Interviewer: The target is the type IV secretion system putative lipoprotein VirB7, from bacteria: MKKRYLIITVLILLLSGCNKVTKENYDKIESGMSYNEVVEVLGKPKGCSETLGISNCEWKNDDAMIAITFISNQVTIAVAHGLK

The starting antibody Fv, with heavy (HC) and light (LC) chains each numbered sequentially, is: VH: EVQLQESGPSLVKPSQTLSLTCSVTGDSKKSNFLSWIRKFPGNKLEYMGYIIQNGNTNYHPSLKSRISITRDTSKNQYYLQLNSVTTEDTATYYCARLIIDYWGQGTSVTVSS VL: DIVLTQSPATLSVTPGDSVSLSCRASQSVRFALHWYQQKSHESPRLLIKYASTRASGIPSRFSGSGSGTDFTLSINSVETEDFGMYFCQQFNANPFTFGGGTKLEIK

The two are predicted to dock like this:
Amino acid sequence: MKKRYLIITVLILLLSGCNKVTKENYDKIESGMSYNEVVEVLGKPKGCSETLGISNCEWKNDDAMIAITFISNQVTIAVAHGLK
Amino acid sequence: EVQLQESGPSLVKPSQTLSLTCSVTGDSKKSNFLSWIRKFPGNKLEYMGYIIQNGNTNYHPSLKSRISITRDTSKNQYYLQLNSVTTEDTATYYCARLIIDYWGQGTSVTVSS
Amino acid sequence: DIVLTQSPATLSVTPGDSVSLSCRASQSVRFALHWYQQKSHESPRLLIKYASTRASGIPSRFSGSGSGTDFTLSINSVETEDFGMYFCQQFNANPFTFGGGTKLEIK
């Protein structure tokens, strides 16, 4: 019985500690990085819009937002708001 | 720093092909794609199309039958061809980085008999 | 095509005034909207990227807001070098499109 309570508690704590939309992580994003390299830092985006060779992706958590444009799978423009 | 410069004729006759060159200098790692934009008399801007790193192109639907954007990566040059021009194609033509803070100086083209 | 409607078409002001320029999209462009300035005999200059982020070297009197379909460019305390044309541009969907522009002129 006690192990099931501990599992639920650990899962809750892990979920609360998973915010990757932060200034520290944004500062790791550099021009020319691939989509997969960005995902390793920020996790999967909330969503992307696609137009031939251009991908506009958004990461969001509460008031924090990072938006990145990939052209030919390379970070070209990155912006952020509300980072902590 | 990236610099873009358009070149080509300033006068083209109706029914001819307009051919322009964009020469790109500076950091080539971000220069594998390029767009063409034109500004009509009256300050209206039209995004004509772009070419990306792999050579694939995307064109404005209204121009698709007449436009060609190509490149020579060894010269870091990009080319616009617009076939069968009319006086309505009179505009200032710009090359620019896609979604970008770098624009060429623009070249004025008049289509007239 | 996504139509961007800019209003007003012309805005006449005195230096020191604060102004707001509108750009409305016919369908959502999310955050994929830039603002450009074009002065007479110059190429367009990027002011605001992604609706609200100032481009490098742009004075803090310029600010952008909005998302989706309704966007605003604000200029606090207009200076004499600010007169010219202002365009919004969407890059969410092909074809990429520009607004018709707002002319900011001296009163």
């Amino acid at each position: 019985m006690k192990k099931r309570y501990l599992i639920i508690t650990v899962l809750i704590l892990l979920l609360s500690g998973c915010n990757k939309v932060t200034k520290e992580n944004y500062d790791k994003i550099e021009s020319g990085m691939s989509y997969n390299e960005v995902v390793e830092v920020l996790g999967k985006p909330k969503g992307c819009s696609e137009t031939l060779g251009i991908s506009n992706c958004e990461w969001k958590n509460d008031d924090a937002m990072i938006a990145i444009t990939f052209i030919s799978n390379q970070v070209t423009i990155a912006v952020a708001h509300g980072l902590k | 720093e990236v610099q873009l410069q358009e070149s080509g004729p300033s006068l083209v006759k109706p029914s001819q092909t307009l051919s322009l060159t964009c020469s790109v200098t500076g950091d080539s790692k971000k220069s594998n794609f390029l767009s063409w934009i034109r500004k009509f008399p009256g300050n209206k801007l039209e995004y004509m199309g772009y070419i990306i790193q792999n050579g694939n192109t995307n064109y404005h639907p209204s121009l698709k039958s007449r436009i060609s954007i190509t490149r020579d990566t060894s010269k870091n040059q990009y080319y616009l061809q617009l076939n069968s021009v009319t006086t309505e194609d009179t505009a200032t033509y710009y090359c620019a980085r896609l979604i970008i803070d770098y624009w060429g100086q623009g070249t004025s083209v008049t289509v007239s008999s | 095509d996504i139509v961007l409607t800019q209003s007003p078409a012309t805005l006449s002001v005195t230096p020191g005034d604060s102004v707001s320029l509108s750009c409305r999209a016919s369908q959502s462009v999310r955050f994929a909207l830039h603002w450009y300035q074009q002065k007479s005999h110059e190429s367009p200059r990027l002011l605001i990227k992604y609706a609200s982020t100032r481009a490098s070297g742009i004075p803090s009197r310029f600010s952008g807001s909005g998302s989706g379909t309704d966007f605003t460019l604000s200029i606090n305390s207009v200076e004499t070098e600010d007169f010219g044309m202002y365009f919004c541009q969407q890059f969410n969907a092909n074809p990429f499109t520009f607004g018709g522009g707002t002319k900011l002129e001296i009163k």

Designer: All structures and binding effects here are computational predictions, not experimental measurements.

Interviewer: LC Thr53 touches target Val79 and hydrogen-bonds to His81. Is this binder improved by LC T53F?

Designer: It appears so in the predictions. The ring lies against target Met65, Val79, Ala80 and His81. That broader, largely nonpolar contact probably outweighs the lost hydrogen bonds to His81, including one from LC Ser52. This mutant becomes the template.

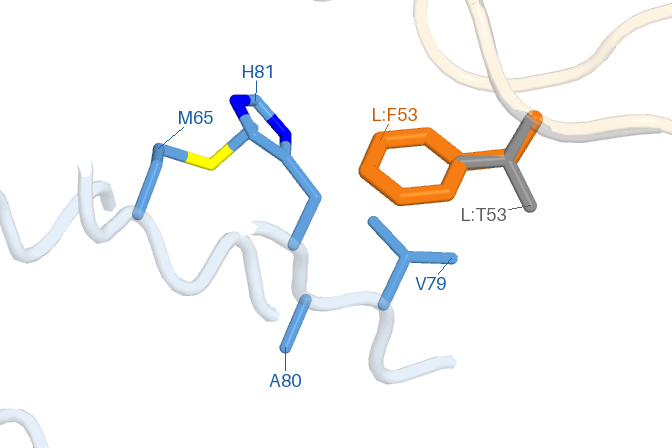
LC T53F beside target Met65, Val79, Ala80 and His81, with the old side chain gray, the new orange and the target blue. The close-ups each come from a single predicted structure, whose polar contacts are dashed; the discussion ignores those that don't recur across predictions.

Interviewer: LC Tyr50 contacts target Ala67, Ile77 and Val79 and hydrogen-bonds to Thr69, while LC Ala93 has no stable contact. If I introduce LC Y50F and A93S, does binding go down?

Designer: No, predicted binding holds steady, so the template stays. LC Phe50 keeps the nonpolar contacts, and LC Ser93 grazes target Thr51. The hydrogen bonds to Thr69 seem dispensable, though a new one from LC Arg30 to the target's Cys48 backbone may compensate.

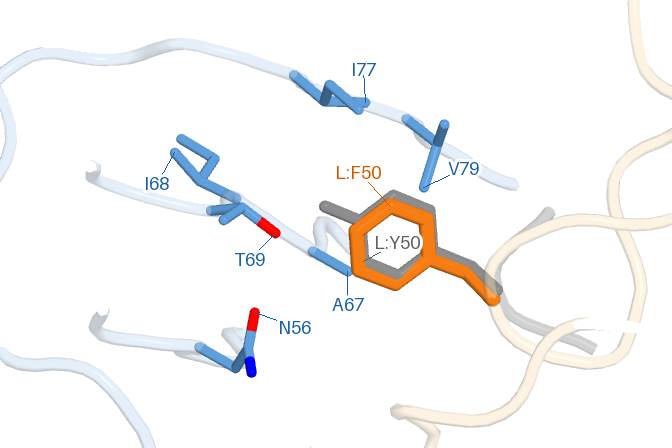
LC Y50F near target Ala67, Thr69, Ile77 and Val79.

Interviewer: HC Phe33 rests on target Ile54 and Ile71. Describe the predicted binding consequence of HC F33D.

Designer: None. The aspartate makes no lasting contact, but HC Leu98 now reaches both isoleucines, perhaps standing in for the ring. The template is unchanged.

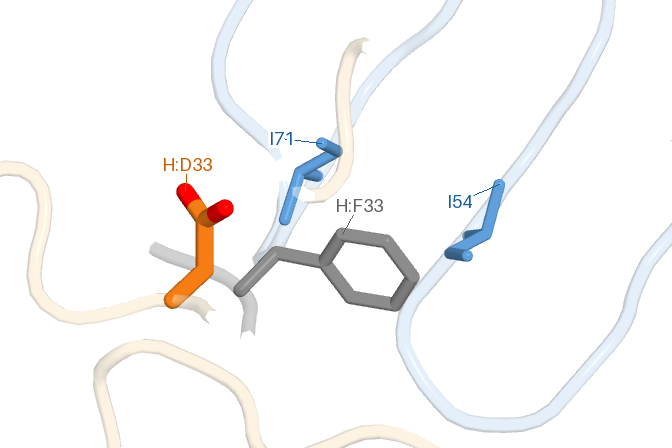
HC F33D with target Ile54 and Ile71.

Interviewer: In the template, neither HC Leu98 nor LC Ala93 consistently touches the target. Is HC L98I with LC A93S a neutral change?

Designer: No, it's predicted to be beneficial, and both mutations join the template. HC Ile98 has no stable contact either, and LC Ser93 only brushes target Thr51, so the contacts don't explain the gain.

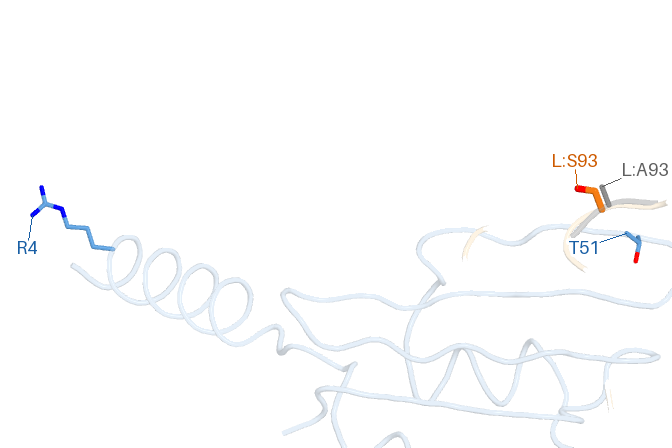
LC A93S with target Arg4 and Thr51.

Interviewer: LC Phe91 lies against target Asn56 and hydrogen-bonds to it through its backbone. LC Phe96 touches target Ile54. Do LC F91Y and F96N improve the binder?

Designer: It appears not; predicted binding worsens sharply. LC Tyr91 contacts target Thr69 and Ile77 instead of Asn56, and the small, polar LC Asn96 hardly reaches Ile54. Either loss in the third LC binding loop could be responsible.

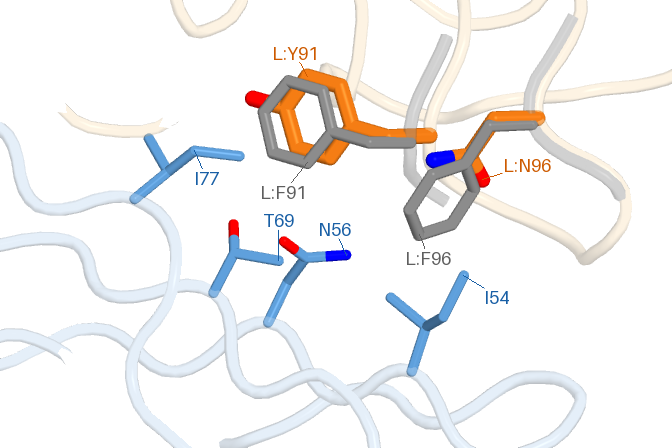
LC F91Y and F96N with target Ile54, Asn56, Thr69 and Ile77.

Interviewer: HC Asn58 touches target Leu52, and LC Phe53 covers target Met65 and Val79 through His81. With HC N58D and LC F53Y, does binding go down?

Designer: Yes, it drops in the model. HC Asp58 still meets Leu52. LC Tyr53 keeps Val79 and Ala80 and hydrogen-bonds to the latter's backbone, but leaves Met65 and His81. The cost may be that narrower coverage, or the new charge beside a leucine.

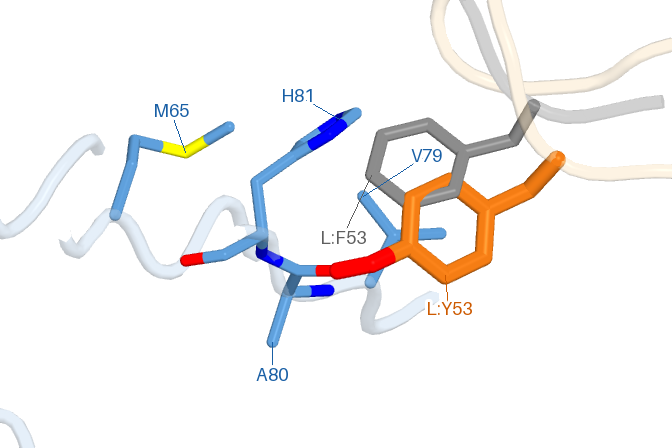
LC F53Y beside target Met65, Val79, Ala80 and His81.

Interviewer: HC Tyr50 leans on target Ile54 and hydrogen-bonds to Thr51 and the Leu52 backbone. LC Phe31 touches target Glu58 and Met65. What is predicted for HC Y50N with LC F31K?

Designer: Decline, and a large one. The model cannot place this mutant with confidence, so there are no new contacts to read. Removing two interface rings plausibly costs too much packing, but I can't divide the blame.

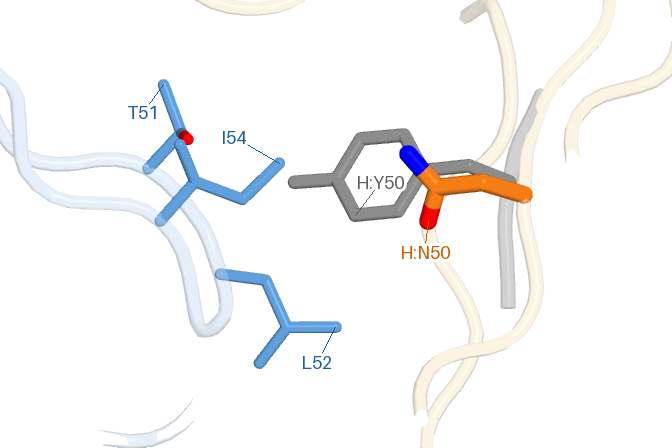
HC Y50N laid onto the template's pose, with target Thr51, Leu52 and Ile54.

Interviewer: Now pair HC Y50N, at that same tyrosine, with HC Q53L, where the glutamine skims target Ser72 and Gln74. Is that neutral?

Designer: No, it's predicted to be highly detrimental. HC Asn50 holds no contact, and HC Leu53 only grazes target Ser31, Gly32 and Gln74. Y50N is common to this mutant and the previous one, which makes the missing tyrosine the leading suspect.

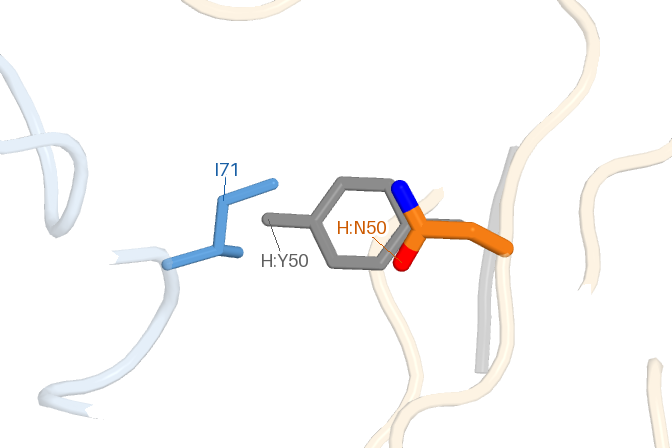
HC Y50N with target Ile71.

Interviewer: HC Ile100 touches target Thr76. LC Tyr50 hydrogen-bonds to target Thr69 and sits against Ile77 and Val79. Is the binder improved by HC I100V with LC Y50W?

Designer: It appears not; modelled binding worsens. The shorter valine loses Thr76. The tryptophan keeps Thr69 and Val79 but trades Ile77 for Asn56 and Ala67. The bulkier ring may fit less well, or the lost HC contact may matter.

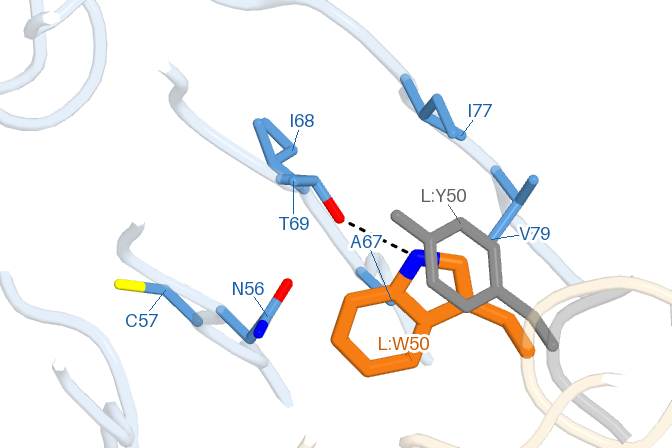
LC Y50W near target Asn56, Ala67, Thr69, Ile77 and Val79.

Interviewer: HC Phe33 meets target Ile54 and Ile71, and LC Phe53 spans the patch from target Met65 to His81. If I introduce HC F33W and LC F53L, does binding go down?

Designer: Yes, it's predicted to drop steeply. HC Trp33 retains only Ile71, and LC Leu53 only Val79. Since HC 33 tolerates aspartate, I suspect the leucine, which covers less than a flat ring. Tryptophan's bulk could still cause trouble of its own.

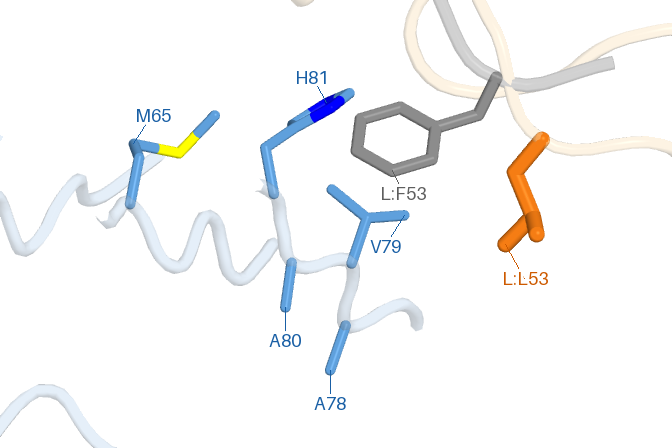
LC F53L beside target Met65, Val79, Ala80 and His81.

Interviewer: HC Ile52 lightly touches target Leu52, Gly53, Ile71 and Ser72, and HC Gln53 brushes target Ser72 and Gln74. Give me a verdict on HC I52H with Q53L.

Designer: Decline, computed to be severe. The histidine settles against Ile71 and Ser72, the leucine finds no regular partner, and HC Tyr50 loses target Ile54. These mutations may disturb how the neighboring tyrosine sits.

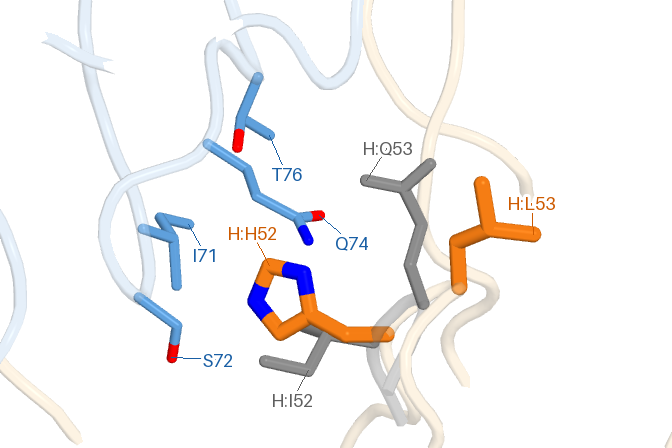
HC I52H and Q53L with target Ile71, Ser72, Gln74 and Thr76.

Interviewer: HC Asn56 rests against target Leu52. Is HC N56E neutral as far as binding goes?

Designer: Yes, neutral in the predictions. Glutamate keeps that contact, perhaps through its methylene groups, which would leave its charge free to face water. The template keeps asparagine.

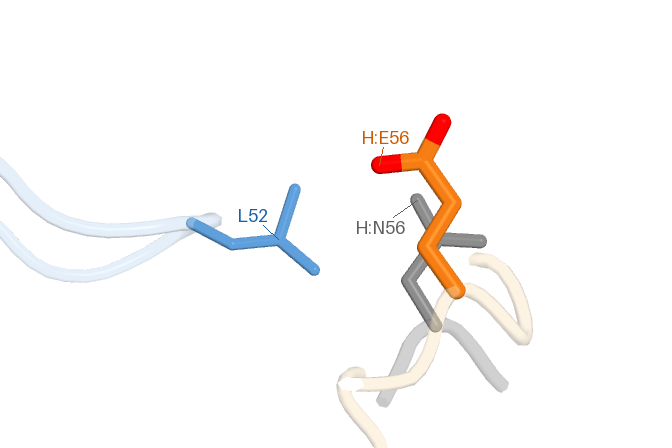
HC N56E beside target Leu52.

Interviewer: LC Tyr50 has its contacts with target Thr69, Ile77 and Val79, and LC Asn92 hydrogen-bonds to target Ser49 by both side chain and backbone. Do LC Y50S and N92T improve the binder?

Designer: It appears so, by prediction, and this mutant becomes the template. Locally it gives up contact: the serine just grazes Ile77 and Val79, and the threonine skims target Ser49 through Thr51, plus Asn56. But HC Ile52 gains target Leu52, HC Asn58 hydrogen-bonds to Thr51, and HC Ile98 reaches Ile54. The pair may let the HC seat more closely, though neither mutation can be credited alone.

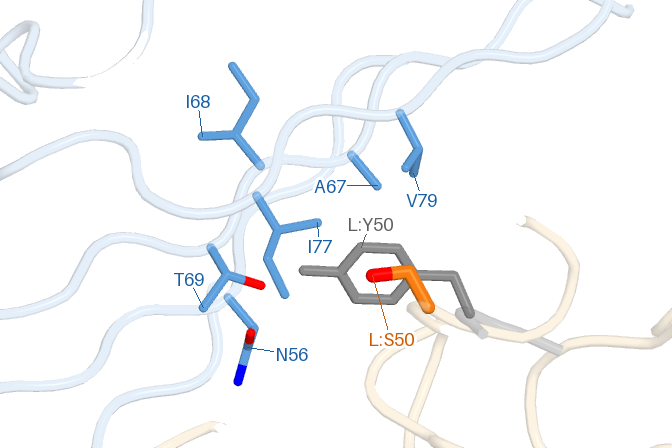
LC Y50S near target Ala67, Thr69, Ile77 and Val79.

Interviewer: In this template, HC Tyr50 presses on target Leu52 and Ile54 and hydrogen-bonds to the Leu52 backbone. With HC Y50N alone, does binding go down?

Designer: Yes, predicted binding falls a long way. The asparagine makes no lasting contact and the pose shifts. HC Ile52 and Asn56 lose target Leu52, and HC Asn58 loses Thr51. This isolates the tyrosine, whose ring and hydroxyl seem to position the whole loop beyond what a short amide can manage.

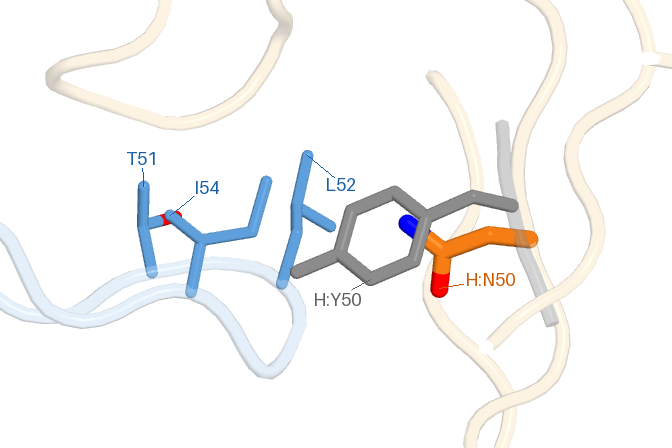
HC Y50N with target Thr51, Leu52 and Ile54.

Interviewer: HC Ile99, in the third binding loop, nestles among target Ile54, Thr69, Ile71 and Ile77. Sum up the predicted consequence of HC I99E.

Designer: Decline, a steep one. The glutamate only brushes target Ser31, Thr76 and Ile77, the binder shifts, and HC Tyr50 loses its hold on Leu52 and Ile54. Burying a charge among isoleucines means shedding its water with no compensating partner, which probably drives the rearrangement.

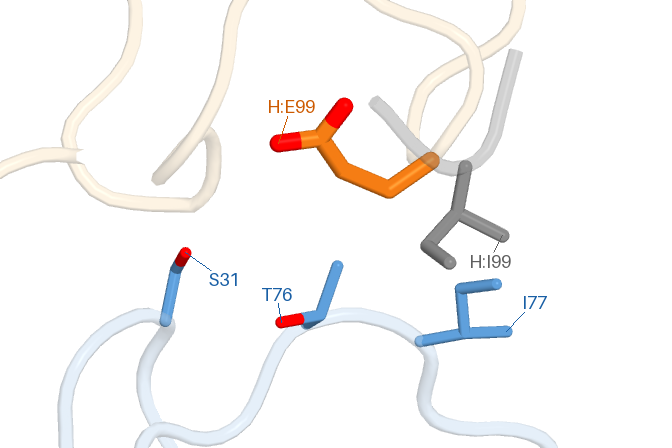
HC I99E with target Ser31, Thr76 and Ile77.

Interviewer: HC Tyr50 contacts target Leu52 and Ile54, and HC Asn56 also touches Leu52. Is HC Y50N with N56D neutral?

Designer: No, it's predicted to be very detrimental. Neither new residue keeps a contact, and HC Ile98 loses target Ile54 and Ile71. Y50N is damaging enough alone that this says little about the aspartate.

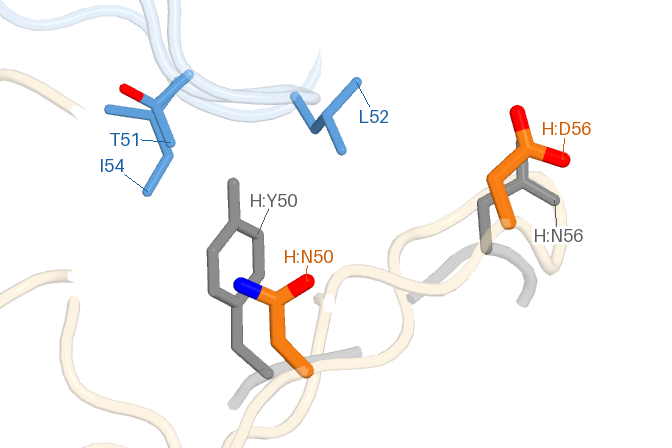
HC Y50N and N56D with target Thr51, Leu52 and Ile54.

Interviewer: Which design comes out best?

Designer: The template carrying HC L98I and LC Y50S, T53F, N92T and A93S. It is predicted to bind far better than the start, with a confidently modelled interface: VH: EVQLQESGPSLVKPSQTLSLTCSVTGDSKKSNFLSWIRKFPGNKLEYMGYIIQNGNTNYHPSLKSRISITRDTSKNQYYLQLNSVTTEDTATYYCARIIIDYWGQGTSVTVSS VL: DIVLTQSPATLSVTPGDSVSLSCRASQSVRFALHWYQQKSHESPRLLIKSASFRASGIPSRFSGSGSGTDFTLSINSVETEDFGMYFCQQFTSNPFTFGGGTKLEIK

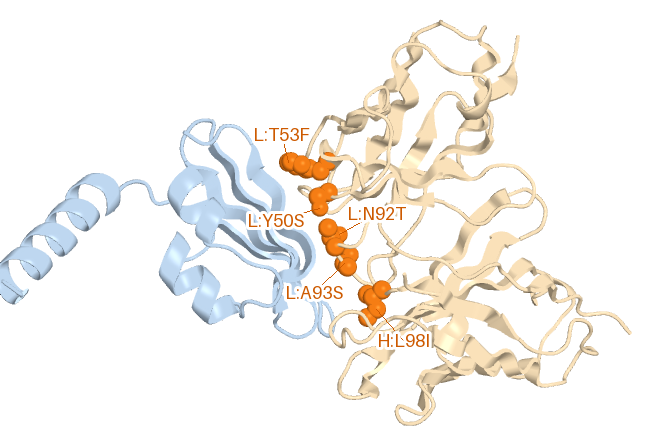
The final complex, with the target pale blue, the binder pale orange and the mutated side chains as orange spheres.

Interviewer: What does this target want from a binder?

Designer: The predictions favor nonpolar coverage with a few well-placed hydrogen bonds. The clearest needs are tyrosine at HC 50, holding target Leu52 and Ile54, and a hydrophobic side chain such as isoleucine at HC 99, among target Ile54, Thr69, Ile71 and Ile77. Phenylalanine is favored at LC 53, over target Val79 through His81.

On evidence from paired mutations, they also favor keeping phenylalanine at LC 31, 91 and 96 and isoleucine at HC 52. LC 50 needs no ring, at least alongside LC Thr92, and HC 33 and 56 each tolerate an acid in the template tested.

What they argue against is a charge at HC 99, a short polar residue at HC 50 and, less certainly, leucine or tyrosine in place of LC Phe53.